# A minibinder against a DUF3151 domain-containing protein

The binder covers a mostly helical surface on its target, a DUF3151 domain-containing protein from Actinomycetes. Tyrosines and aliphatic side chains line this surface, flanked by glutamates, arginines and a histidine. The binder, 94 residues long, meets it with its second and third helices and the loop that follows.

Target sequence: MLAEGALADDKTVTAYAYARTGYHRGLDQLRRHGWKGFGPVPYSHQPNRGFLRCVAALARAAAAIGETDEYGRCLDLLDDCDPAARPALGL

Starting binder sequence: SEALRALEEALEALAEKFEDGKAGDREVAEHMFDFLLRIAEGSLRMPIPLLRKLSRIVREYIDRGLPPGAPRIDPRAVARALRELAEEARRMRQ

All structures and effects on binding described here are computed predictions, and none has been measured. Each mutant makes its swaps in the working design, the best binder found up to that point, and swaps are carried forward only where stated.

1. The first mutant has glycine in place of Arg59, a third-helix residue that forms salt bridges with the target's Glu67 and Glu70 while lying near the like-charged Arg20. The swap is predicted to impair binding. Glycine only grazes target Arg20, and the likely cost is the loss of a polar side chain that can reach the acidic patch. Glycine may also loosen the helix.

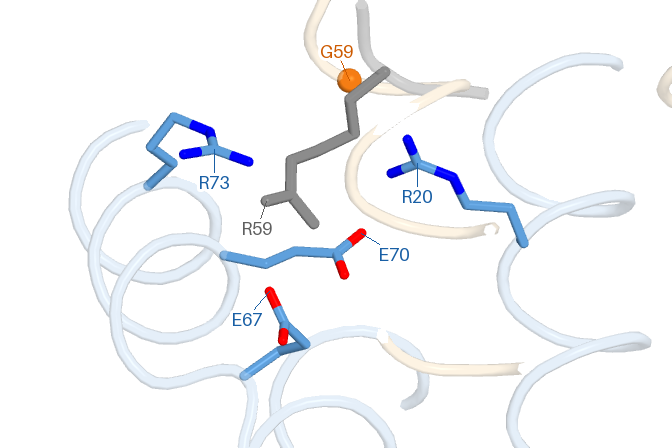
Glycine in place of Arg59, with the old side chain in gray, the new residue in orange and target Arg20, Glu67, Glu70 and Arg73 in blue. Only one of the repeated predictions is pictured each time, with dashes for its possible hydrogen bonds; some don't hold up in repeat predictions, and the text doesn't count them.

2. Aspartate goes in place of Leu51, which lies in the third helix against the target's Val13, Tyr16 and Ile65. This mutant scores far below the working design. No reliable bound arrangement emerges, probably because a carboxylate must shed its water to enter this nonpolar patch and gains little in return.

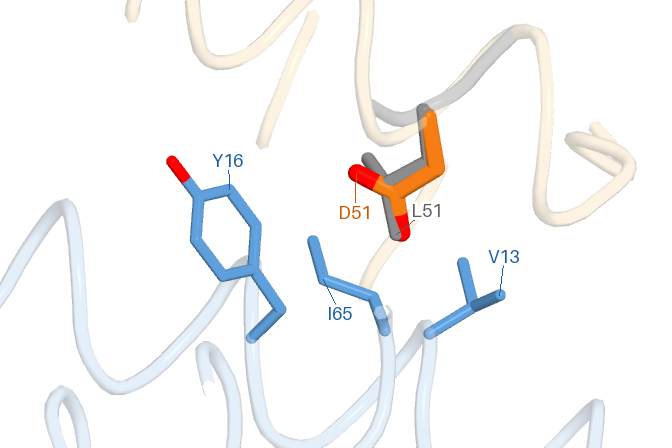
Aspartate in place of Leu51, laid onto the earlier design's pose, with target Val13, Tyr16 and Ile65.

3. In the loop after the third helix, serine is put in place of Pro67, which rests on the target's Arg31. The swap is predicted to be advantageous and joins the working design. Serine makes only glancing contact with that arginine, so the contacts do not explain the gain. A loop freed from proline's ring may settle more easily.

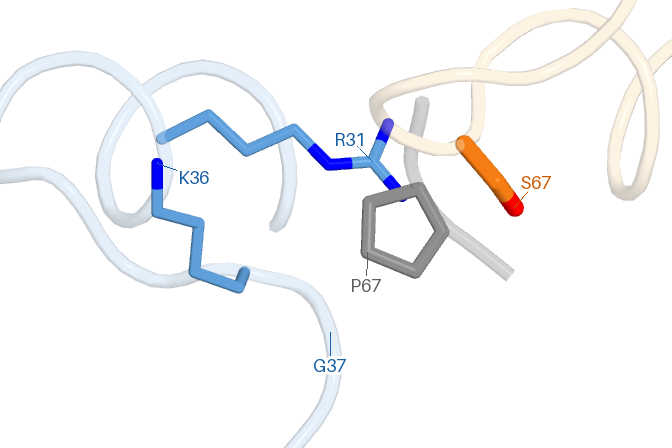
Serine in place of Pro67, with target Arg31, Lys36 and Gly37.

4. This mutant carries asparagine in place of Phe33, whose ring extends from the second helix onto the target's His24. It scores about level with the working design, which stays as it is. Asparagine touches target Thr21 and hydrogen-bonds to His24, a polar contact that plausibly makes up for the lost ring. Elsewhere, binder Pro68 meets target Gly37, and binder Arg26 nears the target's like-charged Arg32.

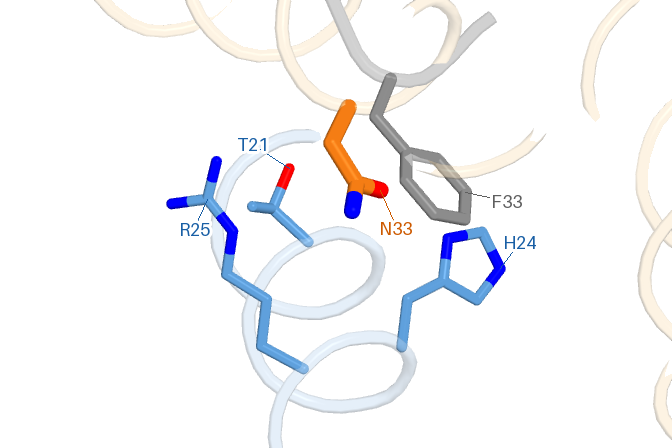
Asparagine in place of Phe33, with target Thr21, His24 and Arg25.

5. Histidine stands in place of Ala40, a second-helix residue that nestles against the target's Ala17 and Tyr18 and hydrogen-bonds through its backbone to Thr14. The swap is expected to reduce affinity. Histidine still touches target Tyr18 and bonds to the backbone of Thr14, but loses Ala17. Its ring seems too large for a spot where the helices approach closely.

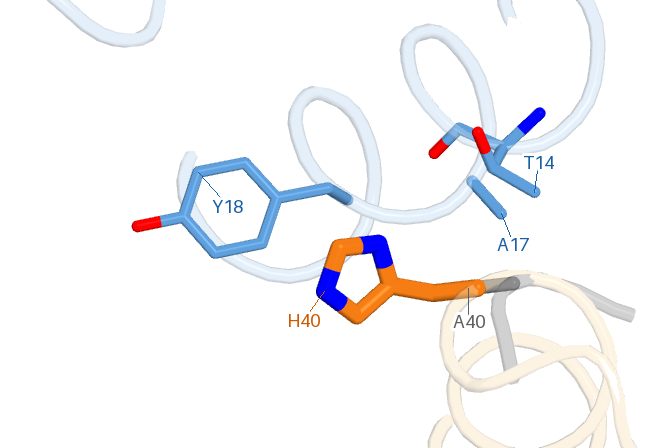
Histidine in place of Ala40, with target Thr14, Ala17 and Tyr18.

6. The third helix takes leucine in place of Ser55, which sits against the target's Tyr16. This is predicted to be severely damaging. The modelled complex is too uncertain to give contacts, but a reasonable inference is that leucine needs more room than this position offers.

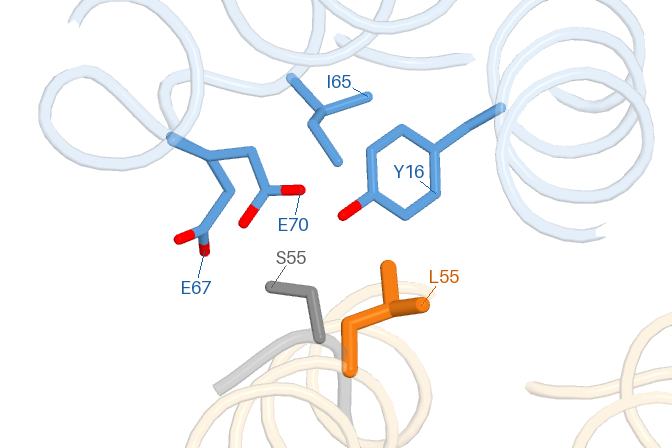
Leucine in place of Ser55, with target Tyr16, Ile65, Glu67 and Glu70.

7. Valine goes in place of Arg52, which reaches from the third helix along the target's Ile65 and Glu67 and hydrogen-bonds to the Ile65 backbone. The swap is predicted to diminish binding. Valine still touches both residues but cannot make the bond, and binder Leu51 loses contact with target Ile65. The bond probably helps hold this end of the helix down.

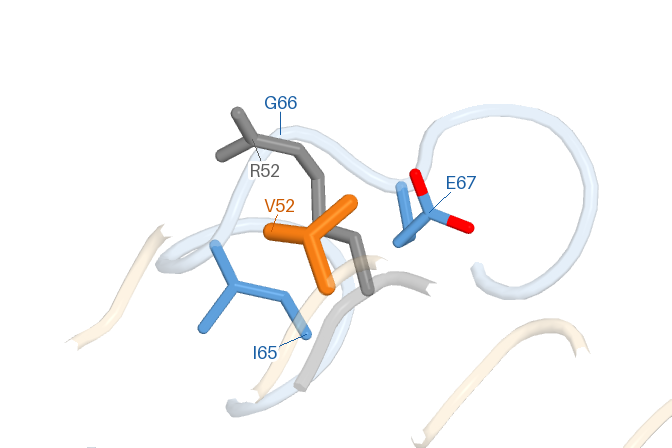
Valine in place of Arg52, with target Ile65, Gly66 and Glu67.

8. Two swaps come together: tyrosine in place of Glu30, a second-helix residue with no lasting target contact, and valine in place of Ser67, which brushes the target's Arg31. The mutant scores below the working design. Neither new side chain engages the target steadily, and binder Arg26 moves close to target Arg32. Repulsion between those arginines may contribute, but the loss cannot be assigned to either swap.

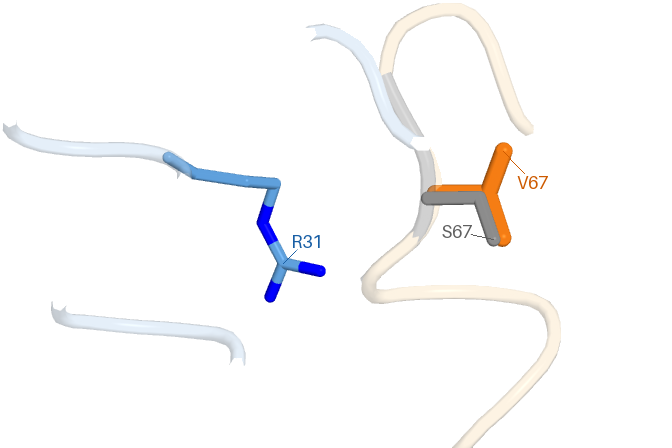
Valine in place of Ser67, with target Arg31.

9. Here glutamine is in place of Arg59, the salt-bridge partner of the target's Glu67 and Glu70. The swap is predicted to be tolerated, though it is not carried forward. Glutamine hydrogen-bonds to target Glu70 and Arg73, while binder Ser55 gains bonds to target Tyr16 and Glu70. Set beside the glycine mutant, this suggests that reach and hydrogen bonding matter more here than positive charge.

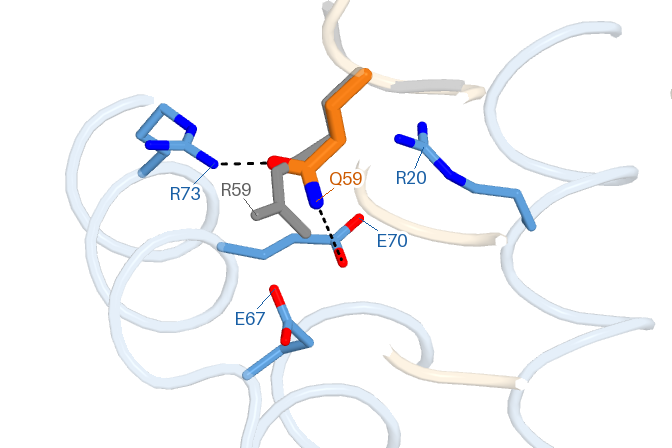
Glutamine in place of Arg59, with target Arg20, Glu67, Glu70 and Arg73.

10. Isoleucine is put in place of Ser55, next to the target's Tyr16. This is expected to reduce affinity sharply. Isoleucine keeps the tyrosine contact, but binder Leu51 loses target Tyr16 and Ile65, and binder Arg52 no longer lies against Ile65. Contacts gained elsewhere, including a salt bridge from Arg52 to target Glu67, do not compensate. The branched side chain appears to lever its neighbours off the nonpolar patch.

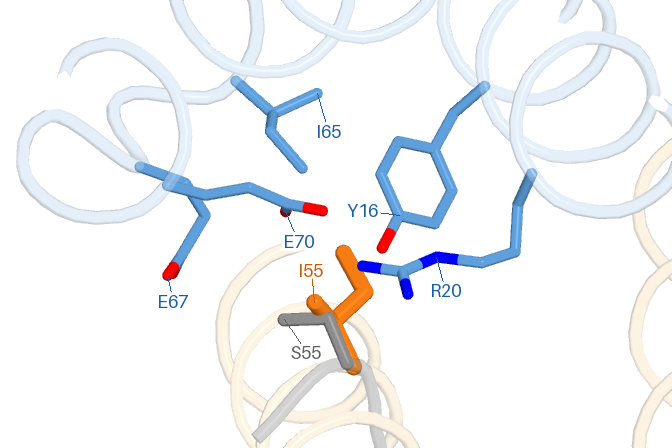
Isoleucine in place of Ser55, with target Tyr16, Arg20, Ile65, Glu67 and Glu70.

11. This mutant has valine in place of Leu51, which spans the target's Val13, Tyr16 and Ile65. The swap is predicted to impair binding. Valine reaches the first two but misses Ile65, and binder Ala40 parts from target Ala17. Nonpolar character alone seems insufficient, with leucine's extra length needed to cover the patch.

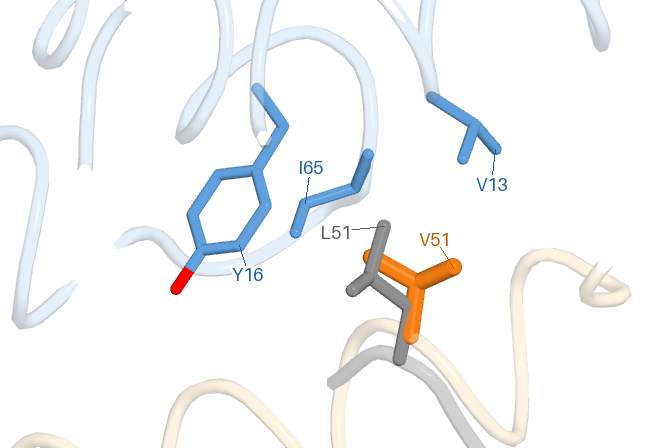
Valine in place of Leu51, with target Val13, Tyr16 and Ile65.

12. The second helix receives leucine in place of Ala29, which has no persistent target contact, and asparagine in place of Phe33, which leans on the target's His24. Together they are predicted to improve binding, and both enter the working design. Leu29 now touches target His24, Asn33 bonds to that histidine and meets Thr21, and binder Ser55 gains hydrogen bonds to target Tyr16 and Glu70. Since asparagine alone makes little difference, the longer side chain at position 29 probably supplies the gain, by itself or in concert with Asn33.

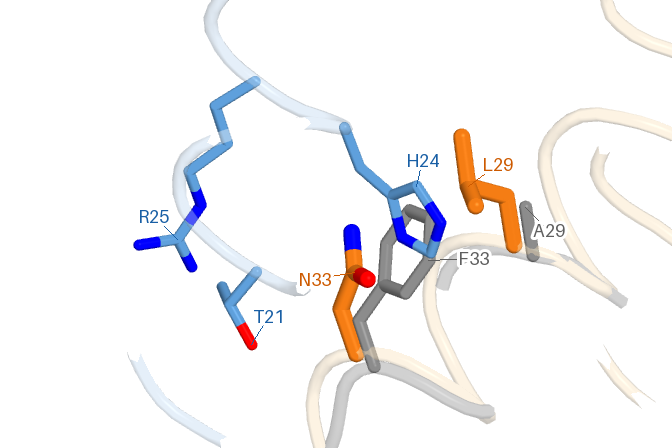
Leucine in place of Ala29 and asparagine in place of Phe33, with target Thr21, His24 and Arg25.

13. Aspartate goes in place of Ile48, a third-helix residue in contact with the target's Asp9 and Ile65. The swap is predicted to diminish binding greatly, and no trustworthy placement of the binder results. A carboxylate would likely be repelled by the target's aspartate while offering nothing to its isoleucine.

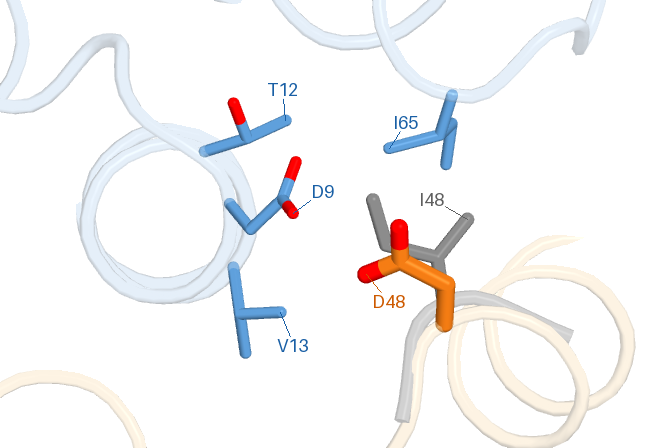
Aspartate in place of Ile48, with target Asp9, Thr12, Val13 and Ile65.

14. Methionine stands in place of Ser55, which now hydrogen-bonds to the target's Tyr16 and Glu70. The mutant scores far below the working design. Methionine touches target Tyr16, Ala62, Ile65, Glu67 and Glu70, but serine's bonds are gone. Binder Arg59 also loses its salt bridge to target Glu67, and binder Asp63 its bond to target His24. Given the leucine and isoleucine results, the broader contact probably reflects crowding.

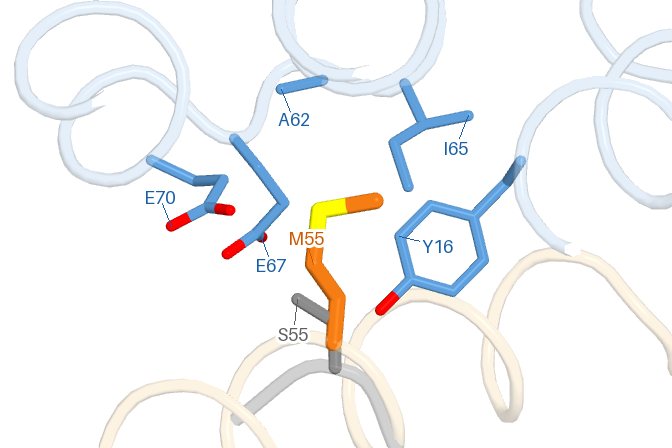
Methionine in place of Ser55, with target Tyr16, Ala62, Ile65, Glu67 and Glu70.

15. This mutant pairs two second-helix swaps: methionine in place of Leu36, which rests on the target's Arg20, and histidine in place of Ile39, which touches the target's Ala17. The pair is predicted to be highly damaging. Met36 spreads over target Tyr16, Ala17 and Arg20, His39 meets Val13 instead of Ala17, and binder Ser55 loses its bond to target Glu70. A polar ring on nonpolar surface may be the trouble, but the two effects cannot be separated.

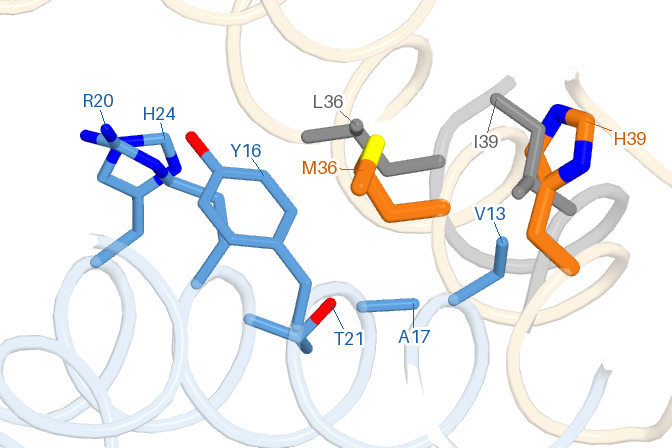
Methionine in place of Leu36 and histidine in place of Ile39, with target Val13, Tyr16, Ala17, Arg20, Thr21 and His24.

16. Methionine is put in place of Arg52, which lies along the target's Ile65 and Glu67 and bonds to the Ile65 backbone. The swap is expected to reduce affinity. Methionine covers target Ile65, Gly66 and Glu67 without that bond, and binder Ser55 loses its bonds to target Tyr16 and Glu70. With both a short and a long nonpolar replacement falling behind, arginine's hydrogen-bonding tip looks like the useful part.

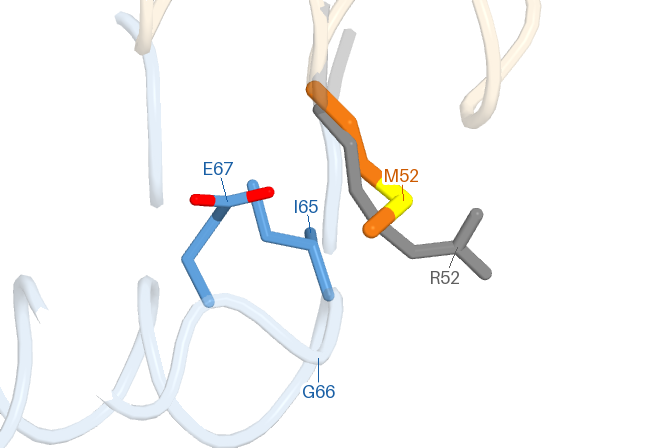
Methionine in place of Arg52, with target Ile65, Gly66 and Glu67.

17. Glutamine goes in place of Leu29, which touches the target's His24. Predicted binding is essentially unchanged, and the working design keeps leucine. Glutamine just brushes target Asp28, while a backbone bond to target Arg31 shifts from binder Leu66 to Gly65, and binder Pro68 meets target Phe38. Leucine's contact with the histidine therefore seems dispensable.

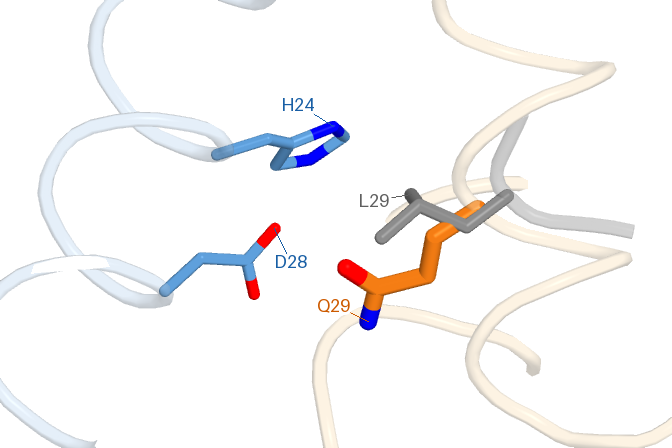
Glutamine in place of Leu29, with target His24 and Asp28.

18. This mutant carries tryptophan in place of Leu36, which lies against the target's Arg20. The swap is predicted to boost binding and is kept. The indole covers target Tyr16, Ala17 and Arg20, and binder Pro68 gains target Phe38, although binder Ala40 loses target Ala17. Methionine at position 36 reaches the same residues in mutant 15, where its own effect is unknown, so the benefit may lie in how closely a broad, rigid ring fits them.

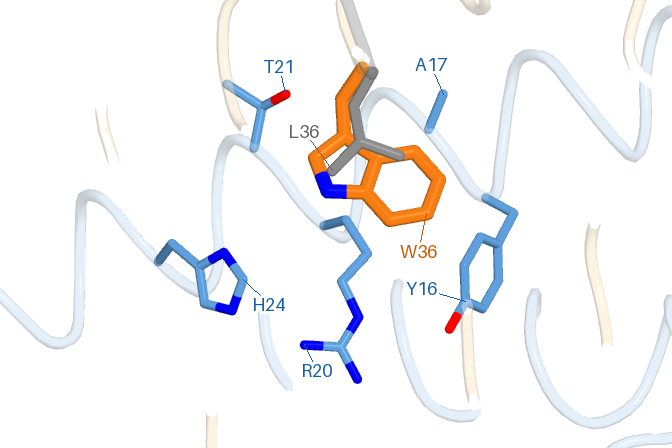
Tryptophan in place of Leu36, with target Tyr16, Ala17, Arg20, Thr21 and His24.

The best design overall is mutant 18, with leucine in place of Ala29, asparagine in place of Phe33, tryptophan in place of Leu36 and serine in place of Pro67. It scores far above the starting binder, and its interface is modelled with confidence.

Final binder sequence: SEALRALEEALEALAEKFEDGKAGDREVLEHMNDFWLRIAEGSLRMPIPLLRKLSRIVREYIDRGLSPGAPRIDPRAVARALRELAEEARRMRQ

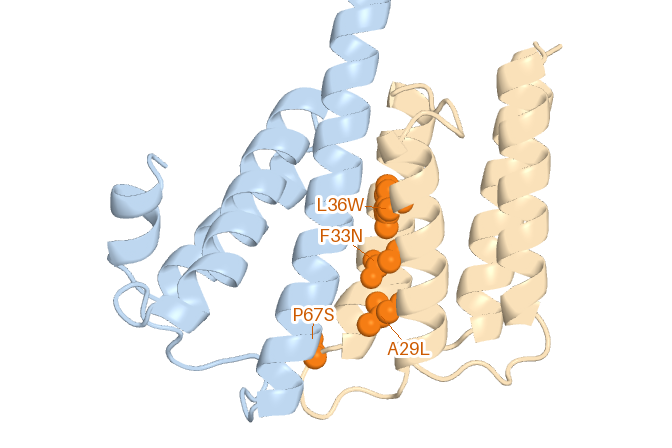
The whole final complex, with the target in pale blue, the binder in pale orange and side chains that differ from the start as orange spheres.

On the binder's third helix, the predictions favor nonpolar Ile48 and Leu51 around the target's Ile65, with Arg52 bonding to its backbone. Position 55 is best kept small, as a serine that bonds to target Tyr16 and Glu70. Position 59 suits a long polar side chain, arginine or glutamine, that reaches target Glu70.

On the second helix, they favor tryptophan at 36 over target Tyr16, Ala17 and Arg20, and a small residue at 40 beside target Tyr18. Near target His24 there is more latitude: leucine or glutamine serves at 29 alongside Asn33, which by itself matches phenylalanine. In the loop, serine is preferred to proline at 67.

The swaps to avoid, by these predictions, are aspartate at 48 or 51, a shorter side chain at 51, nonpolar residues at 52, glycine at 59, histidine at 40 and the pairings of Met36 with His39 and Tyr30 with Val67. The most consistent warning is against a bulky nonpolar side chain at 55.